A nanobody against a bacterial UspA domain-containing protein

The target sequence: MAATKVLVPYNFTTQEEKALDFVINTFSQVKEAKITLFNAYPALPSVDMSASPELSKMKGPIASLSKELTEREEALKSVRQYLLDNGFDEDRVDYVFKERKKSVAEEIADLVTNGHYRVVVLSRQPVKVTRLFGRGVHAKLLSTLKNITICIAT

The starting nanobody: DVQLVESGGGLVQAGGSLRVSCAASGRTLSTNDMGWFRQAPGKEREFVAAISGVGGSTYYADSVKGRFTISRDSAKNTVYLQMNSLKPEDTAVYYCAAPRVPILEGLDEPDSYRYWGQGTQVTVSS

This is the structural model for those sequences.
Amino acid sequence: MAATKVLVPYNFTTQEEKALDFVINTFSQVKEAKITLFNAYPALPSVDMSASPELSKMKGPIASLSKELTEREEALKSVRQYLLDNGFDEDRVDYVFKERKKSVAEEIADLVTNGHYRVVVLSRQPVKVTRLFGRGVHAKLLSTLKNITICIAT
Amino acid sequence: DVQLVESGGGLVQAGGSLRVSCAASGRTLSTNDMGWFRQAPGKEREFVAAISGVGGSTYYADSVKGRFTISRDSAKNTVYLQMNSLKPEDTAVYYCAAPRVPILEGLDEPDSYRYWGQGTQVTVSS
Repeated sequence: MAATKVLVPYNFTTQEEKALDFVINTFSQVKEAKITLFNAYPALPSVDMSASPELSKMKGPIASLSKELTEREEALKSVRQYLLDNGFDEDRVDYVFKERKKSVAEEIADLVTNGHYRVVVLSRQPVKVTRLFGRGVHAKLLSTLKNITICIAT
Repeated sequence: DVQLVESGGGLVQAGGSLRVSCAASGRTLSTNDMGWFRQAPGKEREFVAAISGVGGSTYYADSVKGRFTISRDSAKNTVYLQMNSLKPEDTAVYYCAAPRVPILEGLDEPDSYRYWGQGTQVTVSS
């Protein structure tokens, strides 16, 4: 039986608590379900720091950002371990941690399409984001993807 | 289960210093994310300081900036709050807290935290 691939974007907010609870309660005992945690991180600046004394002073701030990305990836790995501790076998949970080169919604849509995911589990978007932009990730995904199940855990 | 235990509270004179500690035990997704809150009698619980597990960024309430320092000993899974230049207004029960999941925002909000210690009393005499 082919695996049911489930994508779970993780945005480092408390809203993901509900998404993780749903994933555990719904899929932990479904042996054909495979979970992918996903975070698309902002790109690091690409500047030749040796080009001038002024640019060389940016080495500390740049190194700090690189450390933050490393720790962010380690935090995502800890979420994977949490799922393993809550009923998932080792080969049923992985993660994707990649540089964001387009909107988060577009990155999710690309991963769903290219990876043949059947389910996306989202968390609630903050009201502030919806008011400022008129549409959130949820509306974009609904308008773009077909033949997908989208769950919104609240 | 996650348990948080504060220690190091006590009585100190105004202008003095005190260090409180928060030791975490058990399994938590956010062992690196930790916040300190305080509650004086008759007042609401208020934010004091937090340390993020992502990059080690620190956050302070305006009322304690420059006087309090939060730090972490990852090897001991312990977070410290060094409190200098203490004032009678700092008298409160101090609570440490941790979120259930790794977060990048809202570390100053009590509603972001799911695990709370029992508190340690800090009393600053004038």

The site is a mostly helical face of the target, with the loop residues Y10, F12 and T13 alongside. The binder meets it through CDR3 (numbering runs sequentially along each chain, with no antibody scheme). Binder R100 forms a salt bridge with target D21 and a hydrogen bond with Y82, while binder R114 pairs with target E17, which R100 and V101 also touch. Binder P102 lies against target F12, A75 and V79, its backbone hydrogen-bonded to Y10. Binder I103 covers target F12, T13 and T14, and binder L104 rests on target F12 and R72, sharing a backbone hydrogen bond with F12.

Every structure and every verdict on binding here is computed, and none is measured. Each design modifies the incumbent, the best binder so far, and is judged against it.

Grafting G55S onto the starting binder leaves its predicted grip about the same. This CDR2 glycine only grazes target E71. The serine touches target E68, and binder V54 picks up target F12 and A75, but these contacts bring no clear benefit.

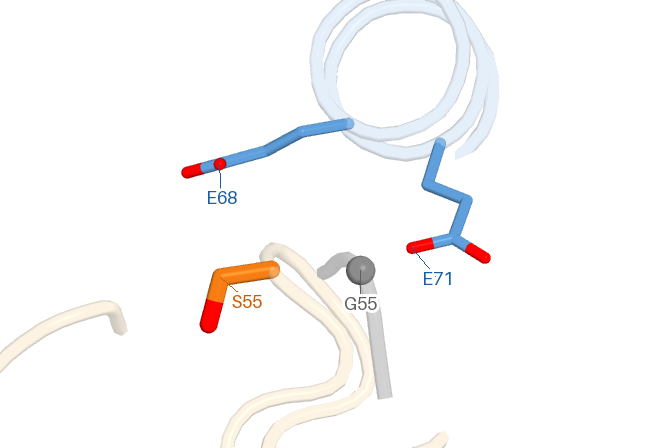
G55S beside target E68 and E71, with the old side chain gray, the new one orange and target residues blue. Here and below, any dashes link polar atoms that lie close in one sampled model; only those that persist from model to model count as bonds in the text.

The G55A+I103L change seems to do nothing for predicted binding. The alanine reaches target K67 and E71, while the leucine keeps T13 and T14 but lets go of F12. Either both modest substitutions are tolerated or their effects cancel.

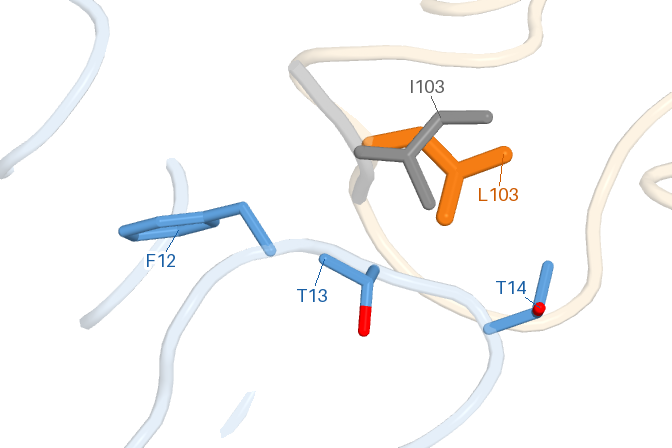
I103L with target F12, T13 and T14.

The L29W+I103W+L104Q mutant looks like a large step backward in the model, which cannot place it reliably. Binder L29, in CDR1, has no steady contact to lose, but I103 and L104 both meet target F12. A bulky tryptophan and a polar glutamine may suit that aromatic surface poorly, though neither is tested alone.

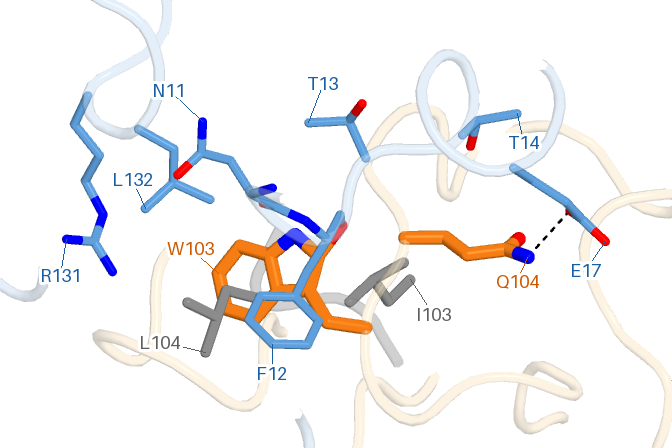
I103W and L104Q near target F12, T13 and T14.

Once R27T+P102T+L104I is introduced, the binder is predicted to be far weaker, with no dependable bound structure. Binder R27 lies outside the interface. The other changes remove the proline ring and reshape the leucine, both neighbours of target F12, and so plausibly disturb the fit of CDR3.

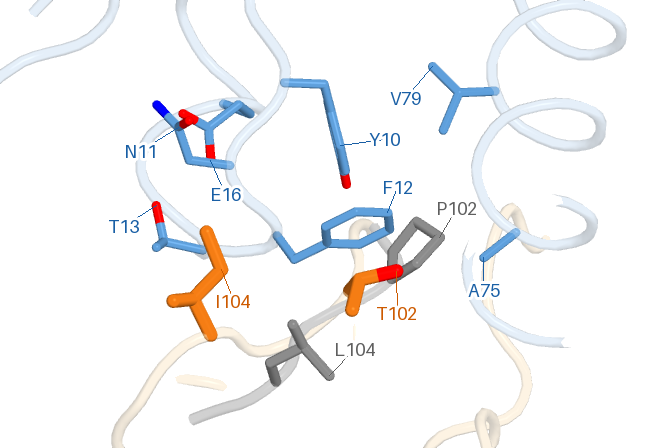
P102T and L104I laid onto the earlier design's pose, near target Y10, F12, A75 and V79.

Grafting on R100Y+L104T greatly loosens the predicted grip and leaves the docking uncertain. Tyrosine cannot reproduce the arginine's salt bridge to target D21, and threonine offers target F12 less nonpolar surface than leucine does. Either could be responsible.

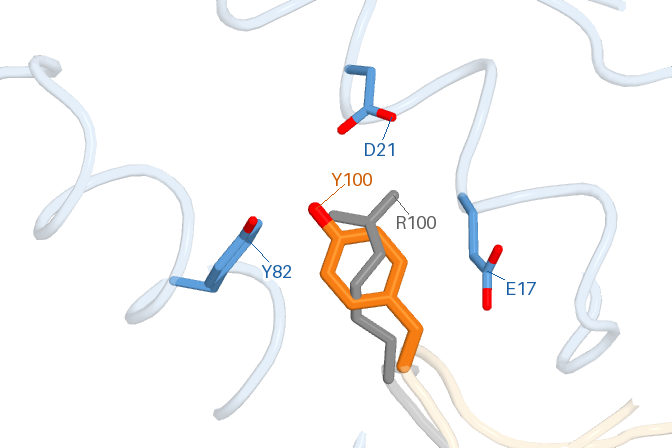
R100Y laid onto the earlier design's pose, near target E17, D21 and Y82.

The T28R+P99V+V101I change seems to help predicted binding. Where binder V101 touches only target E17, the isoleucine also reaches Y10, E16, L20 and Y82, suggesting that its extra carbon fills available space. Binder positions 28 and 99 make no steady contact before or after, but indirect effects remain possible. All three changes enter the incumbent.

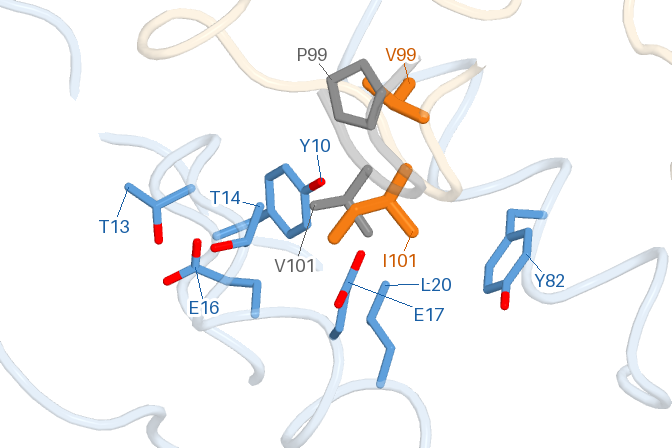
V101I and P99V near target Y10, E16, E17, L20 and Y82.

The R28T+M34R+I101V mutant looks like a step backward in the prediction. Back at valine, binder position 101 keeps target Y10, E17 and L20 but loses E16 and Y82, and new contacts from binder L29, V54 and V99 do not compensate. This fits a preference for isoleucine, although the CDR1 changes, neither in steady contact, may contribute: position 34 usually points into a nanobody's core, where arginine is costly.

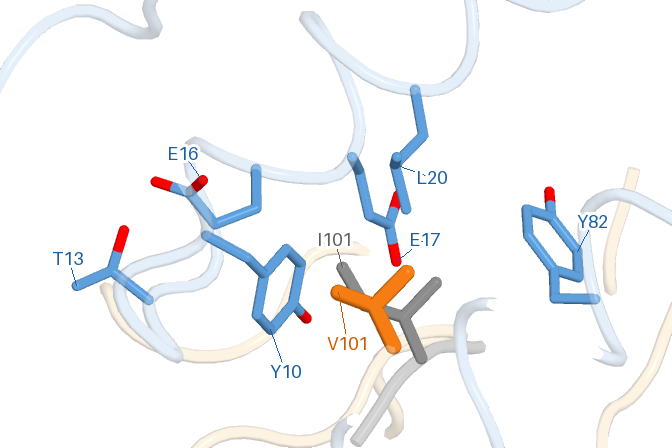
I101V with target Y10, E16, E17, L20 and Y82.

With G55A+R100I+R114Y, the binder is expected to be much weaker, and no convincing complex emerges. The alanine has appeared in a neutral design, so suspicion falls on losing both arginines, which leaves target E17 and D21 without their positive partners.

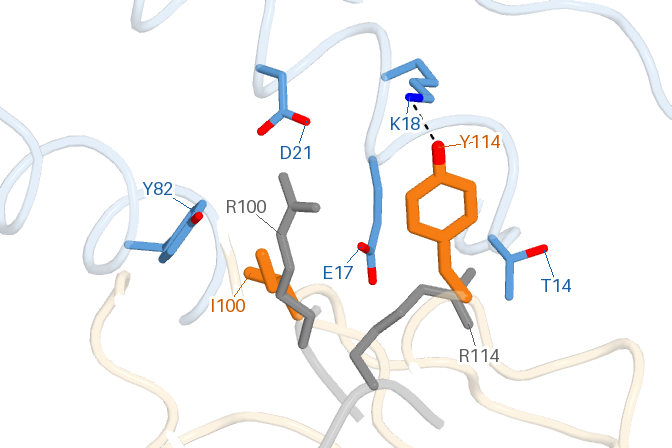
R100I and R114Y near target E17, D21 and Y82.

Grafting P102M alone onto the incumbent sharply loosens its modelled grip, and the binder finds no reliable placement. Proline fits against target A75 and V79 while restraining a backbone that hydrogen-bonds to Y10. A long, flexible methionine probably supplies neither the shape nor the rigidity.

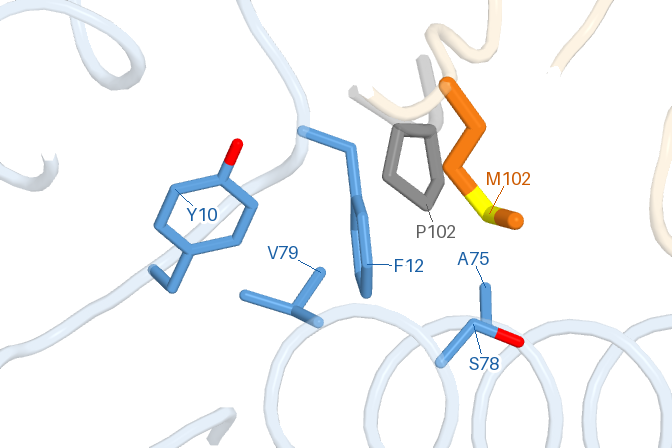
P102M near target Y10, F12, A75 and V79.

The S30P+S112N change appears to help in the model. In CDR1, the proline meets the ring of target Y82, where serine has no steady contact. In CDR3, the asparagine settles against target T14, which serine only brushes. Binder P102 also regains target F12, while I101 loses L20. The credit cannot be divided, and both changes carry forward.

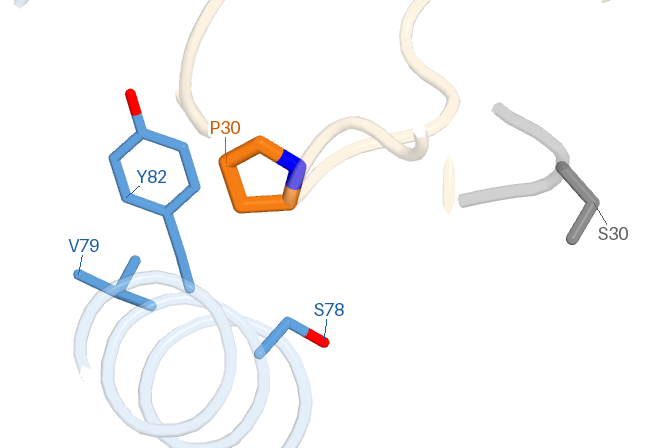
S30P near target S78, V79 and Y82, with the old binder laid onto the new pose.

The S52R mutant looks like a predicted improvement and becomes the incumbent. Neither side chain at this CDR2 position steadily touches the target, so direct contacts do not explain it. Binder P30 gains target V79, which may reflect a small shift in how the loops sit.

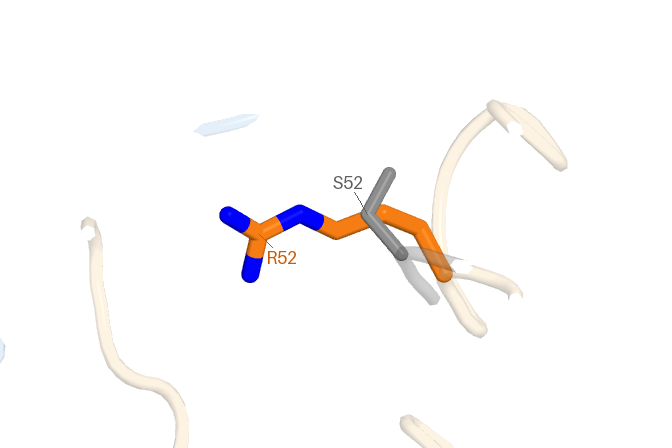
S52R, with no target residue close enough to be drawn.

Once S57Y+R114Y is introduced, predicted binding becomes far weaker. The CDR2 tyrosine turns a glancing contact with target E71 into a hydrogen bond and also leans on K67. Binder Y114, however, loses target E17 entirely, and P30 slips off V79. The missing salt bridge is the likelier cause, though it is not isolated.

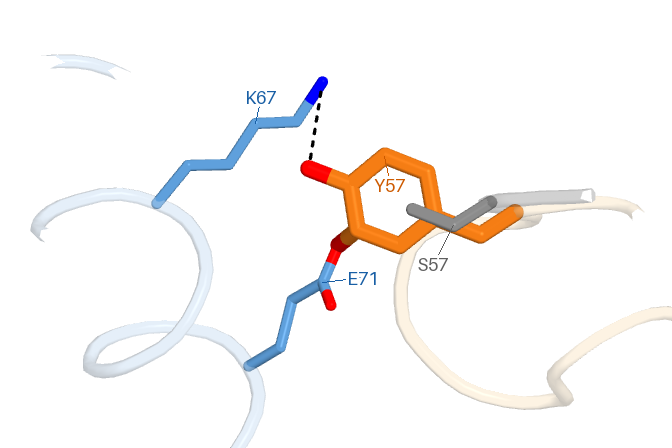
S57Y with target K67 and E71.

Grafting on S57W+R100N+P102M loosens the computed grip severely, leaving no trustworthy pose. The methionine has already proved damaging by itself, and a short, neutral asparagine cannot form the salt bridge to target D21. Little can be learned about the tryptophan, which replaces a serine at the rim near target E71.

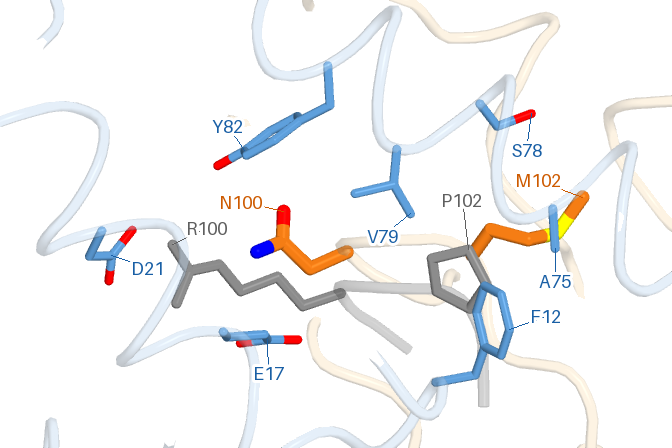
P102M and R100N near target F12, E17, D21 and V79.

The G55D+R100F+P102V change seems to hurt predicted binding badly, and the model settles on no credible complex. It puts an acid near target E71, removes the charge facing D21 and gives up the proline ring beside F12. Any of these could contribute.

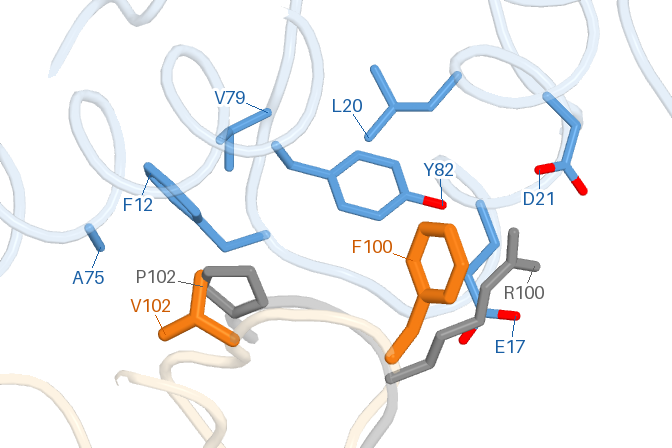
P102V and R100F near target F12, D21, A75 and V79.

The G55K mutant looks like a step backward in the model. The lysine touches target E71 without forming a salt bridge. Binder S57 gains hydrogen bonds to that glutamate, but binder V54 loses it and P30 loses target V79. Since serine and alanine appear tolerated here, the longer side chain may be nudging its neighbours out of place.

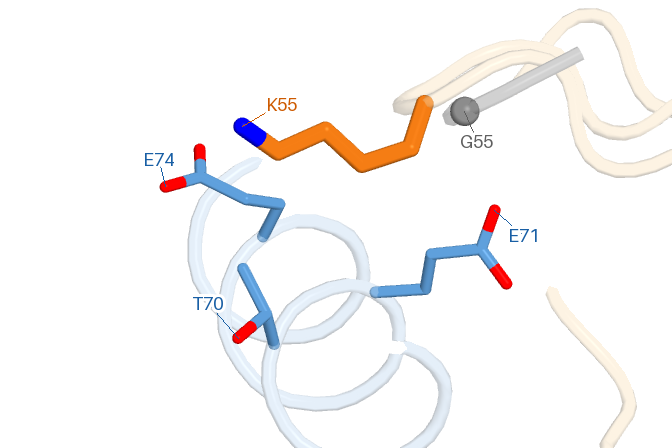
G55K near target T70, E71 and E74.

With G55L+R100I, the binder is predicted to be much weaker and cannot be docked with confidence. Leucine adds bulk at the rim by target K67 and E71, while isoleucine offers no charge to D21. The shared loss of binder R100 in such designs points toward the second change without proving it.

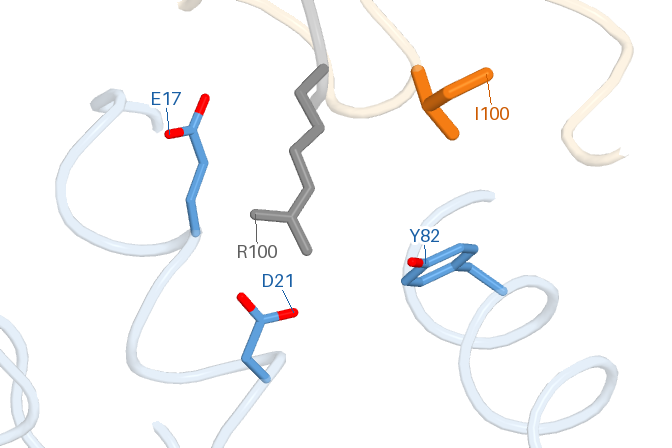
R100I laid onto the earlier design's pose, near target E17, D21 and Y82.

Grafting P102M onto the present incumbent greatly loosens its predicted grip. This time there is a pose to inspect. The methionine keeps target F12 and A75 but loses V79 and the backbone hydrogen bond to Y10. Binder I101 trades target Y10 and E16 for Y82, and P30 leaves V79, suggesting that the proline positions its neighbours too.

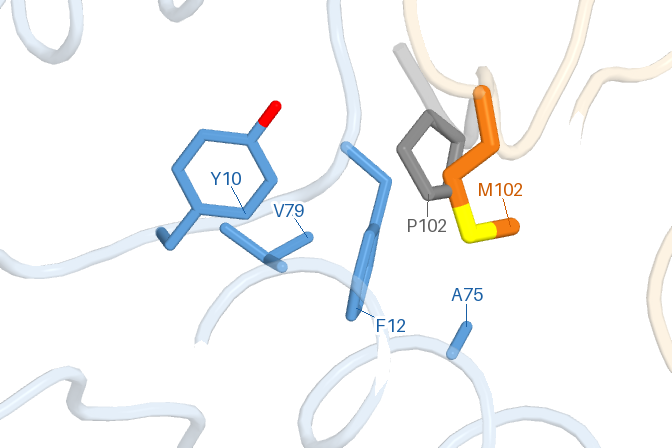
P102M with target Y10, F12, A75 and V79.

The R28T+P30S+R114N change seems to do heavy damage to predicted binding. Binder R28, which in this incumbent pairs with target D85, loses that salt bridge, and position 30 releases target V79 and Y82. Binder N114 holds target E17 by only a hydrogen bond. Although binder R100 gains bonds to target E17 and Y82, and V54 gains A75, they apparently cannot offset the combined losses.

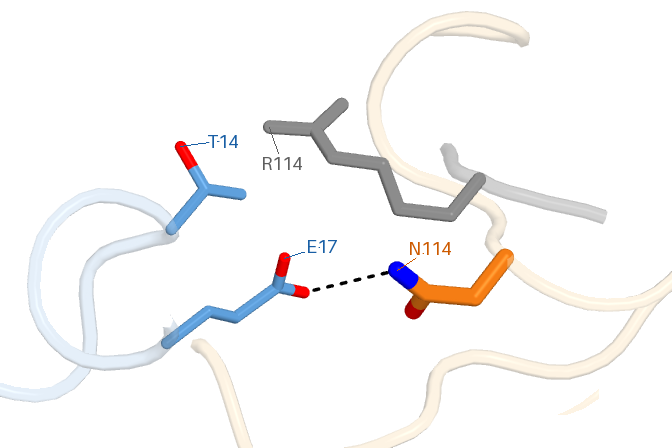
R114N with target T14 and E17.

The best design overall carries T28R+S30P+S52R+P99V+V101I+S112N. It has a confidently modelled interface and is predicted to bind far better than the start.

Its sequence: DVQLVESGGGLVQAGGSLRVSCAASGRRLPTNDMGWFRQAPGKEREFVAAIRGVGGSTYYADSVKGRFTISRDSAKNTVYLQMNSLKPEDTAVYYCAAVRIPILEGLDEPDNYRYWGQGTQVTVSS

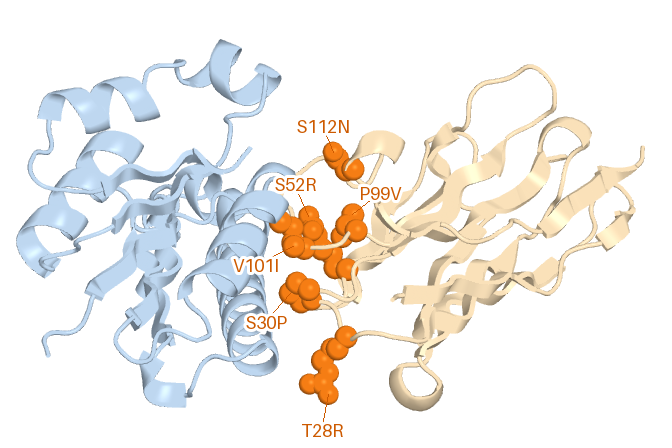
The final complex, with the target pale blue, the binder pale orange and side chains that differ from the start as orange spheres.

The predictions favor a compact nonpolar CDR3 segment against target Y10, F12, A75 and V79. Binder position 102 has the clearest requirement, proline. Around it they favor isoleucine at 101, isoleucine or perhaps leucine at 103, and leucine at 104. They also favor arginines at binder 100 and 114, facing target D21 and E17. Every design replacing R100, L104 or R114 fares far worse, though always alongside other changes.

At the edges, the favored binder has R28 opposite target D85, P30 on target V79 and Y82, and N112 against target T14, each supported only in combination. Binder R52 helps on its own, for reasons the contacts leave unclear. The predictions argue against a long side chain at binder 55, against tryptophan or polar replacements in the segment covering target F12, and against giving up a salt bridge in exchange for extra contacts around target K67 and E71.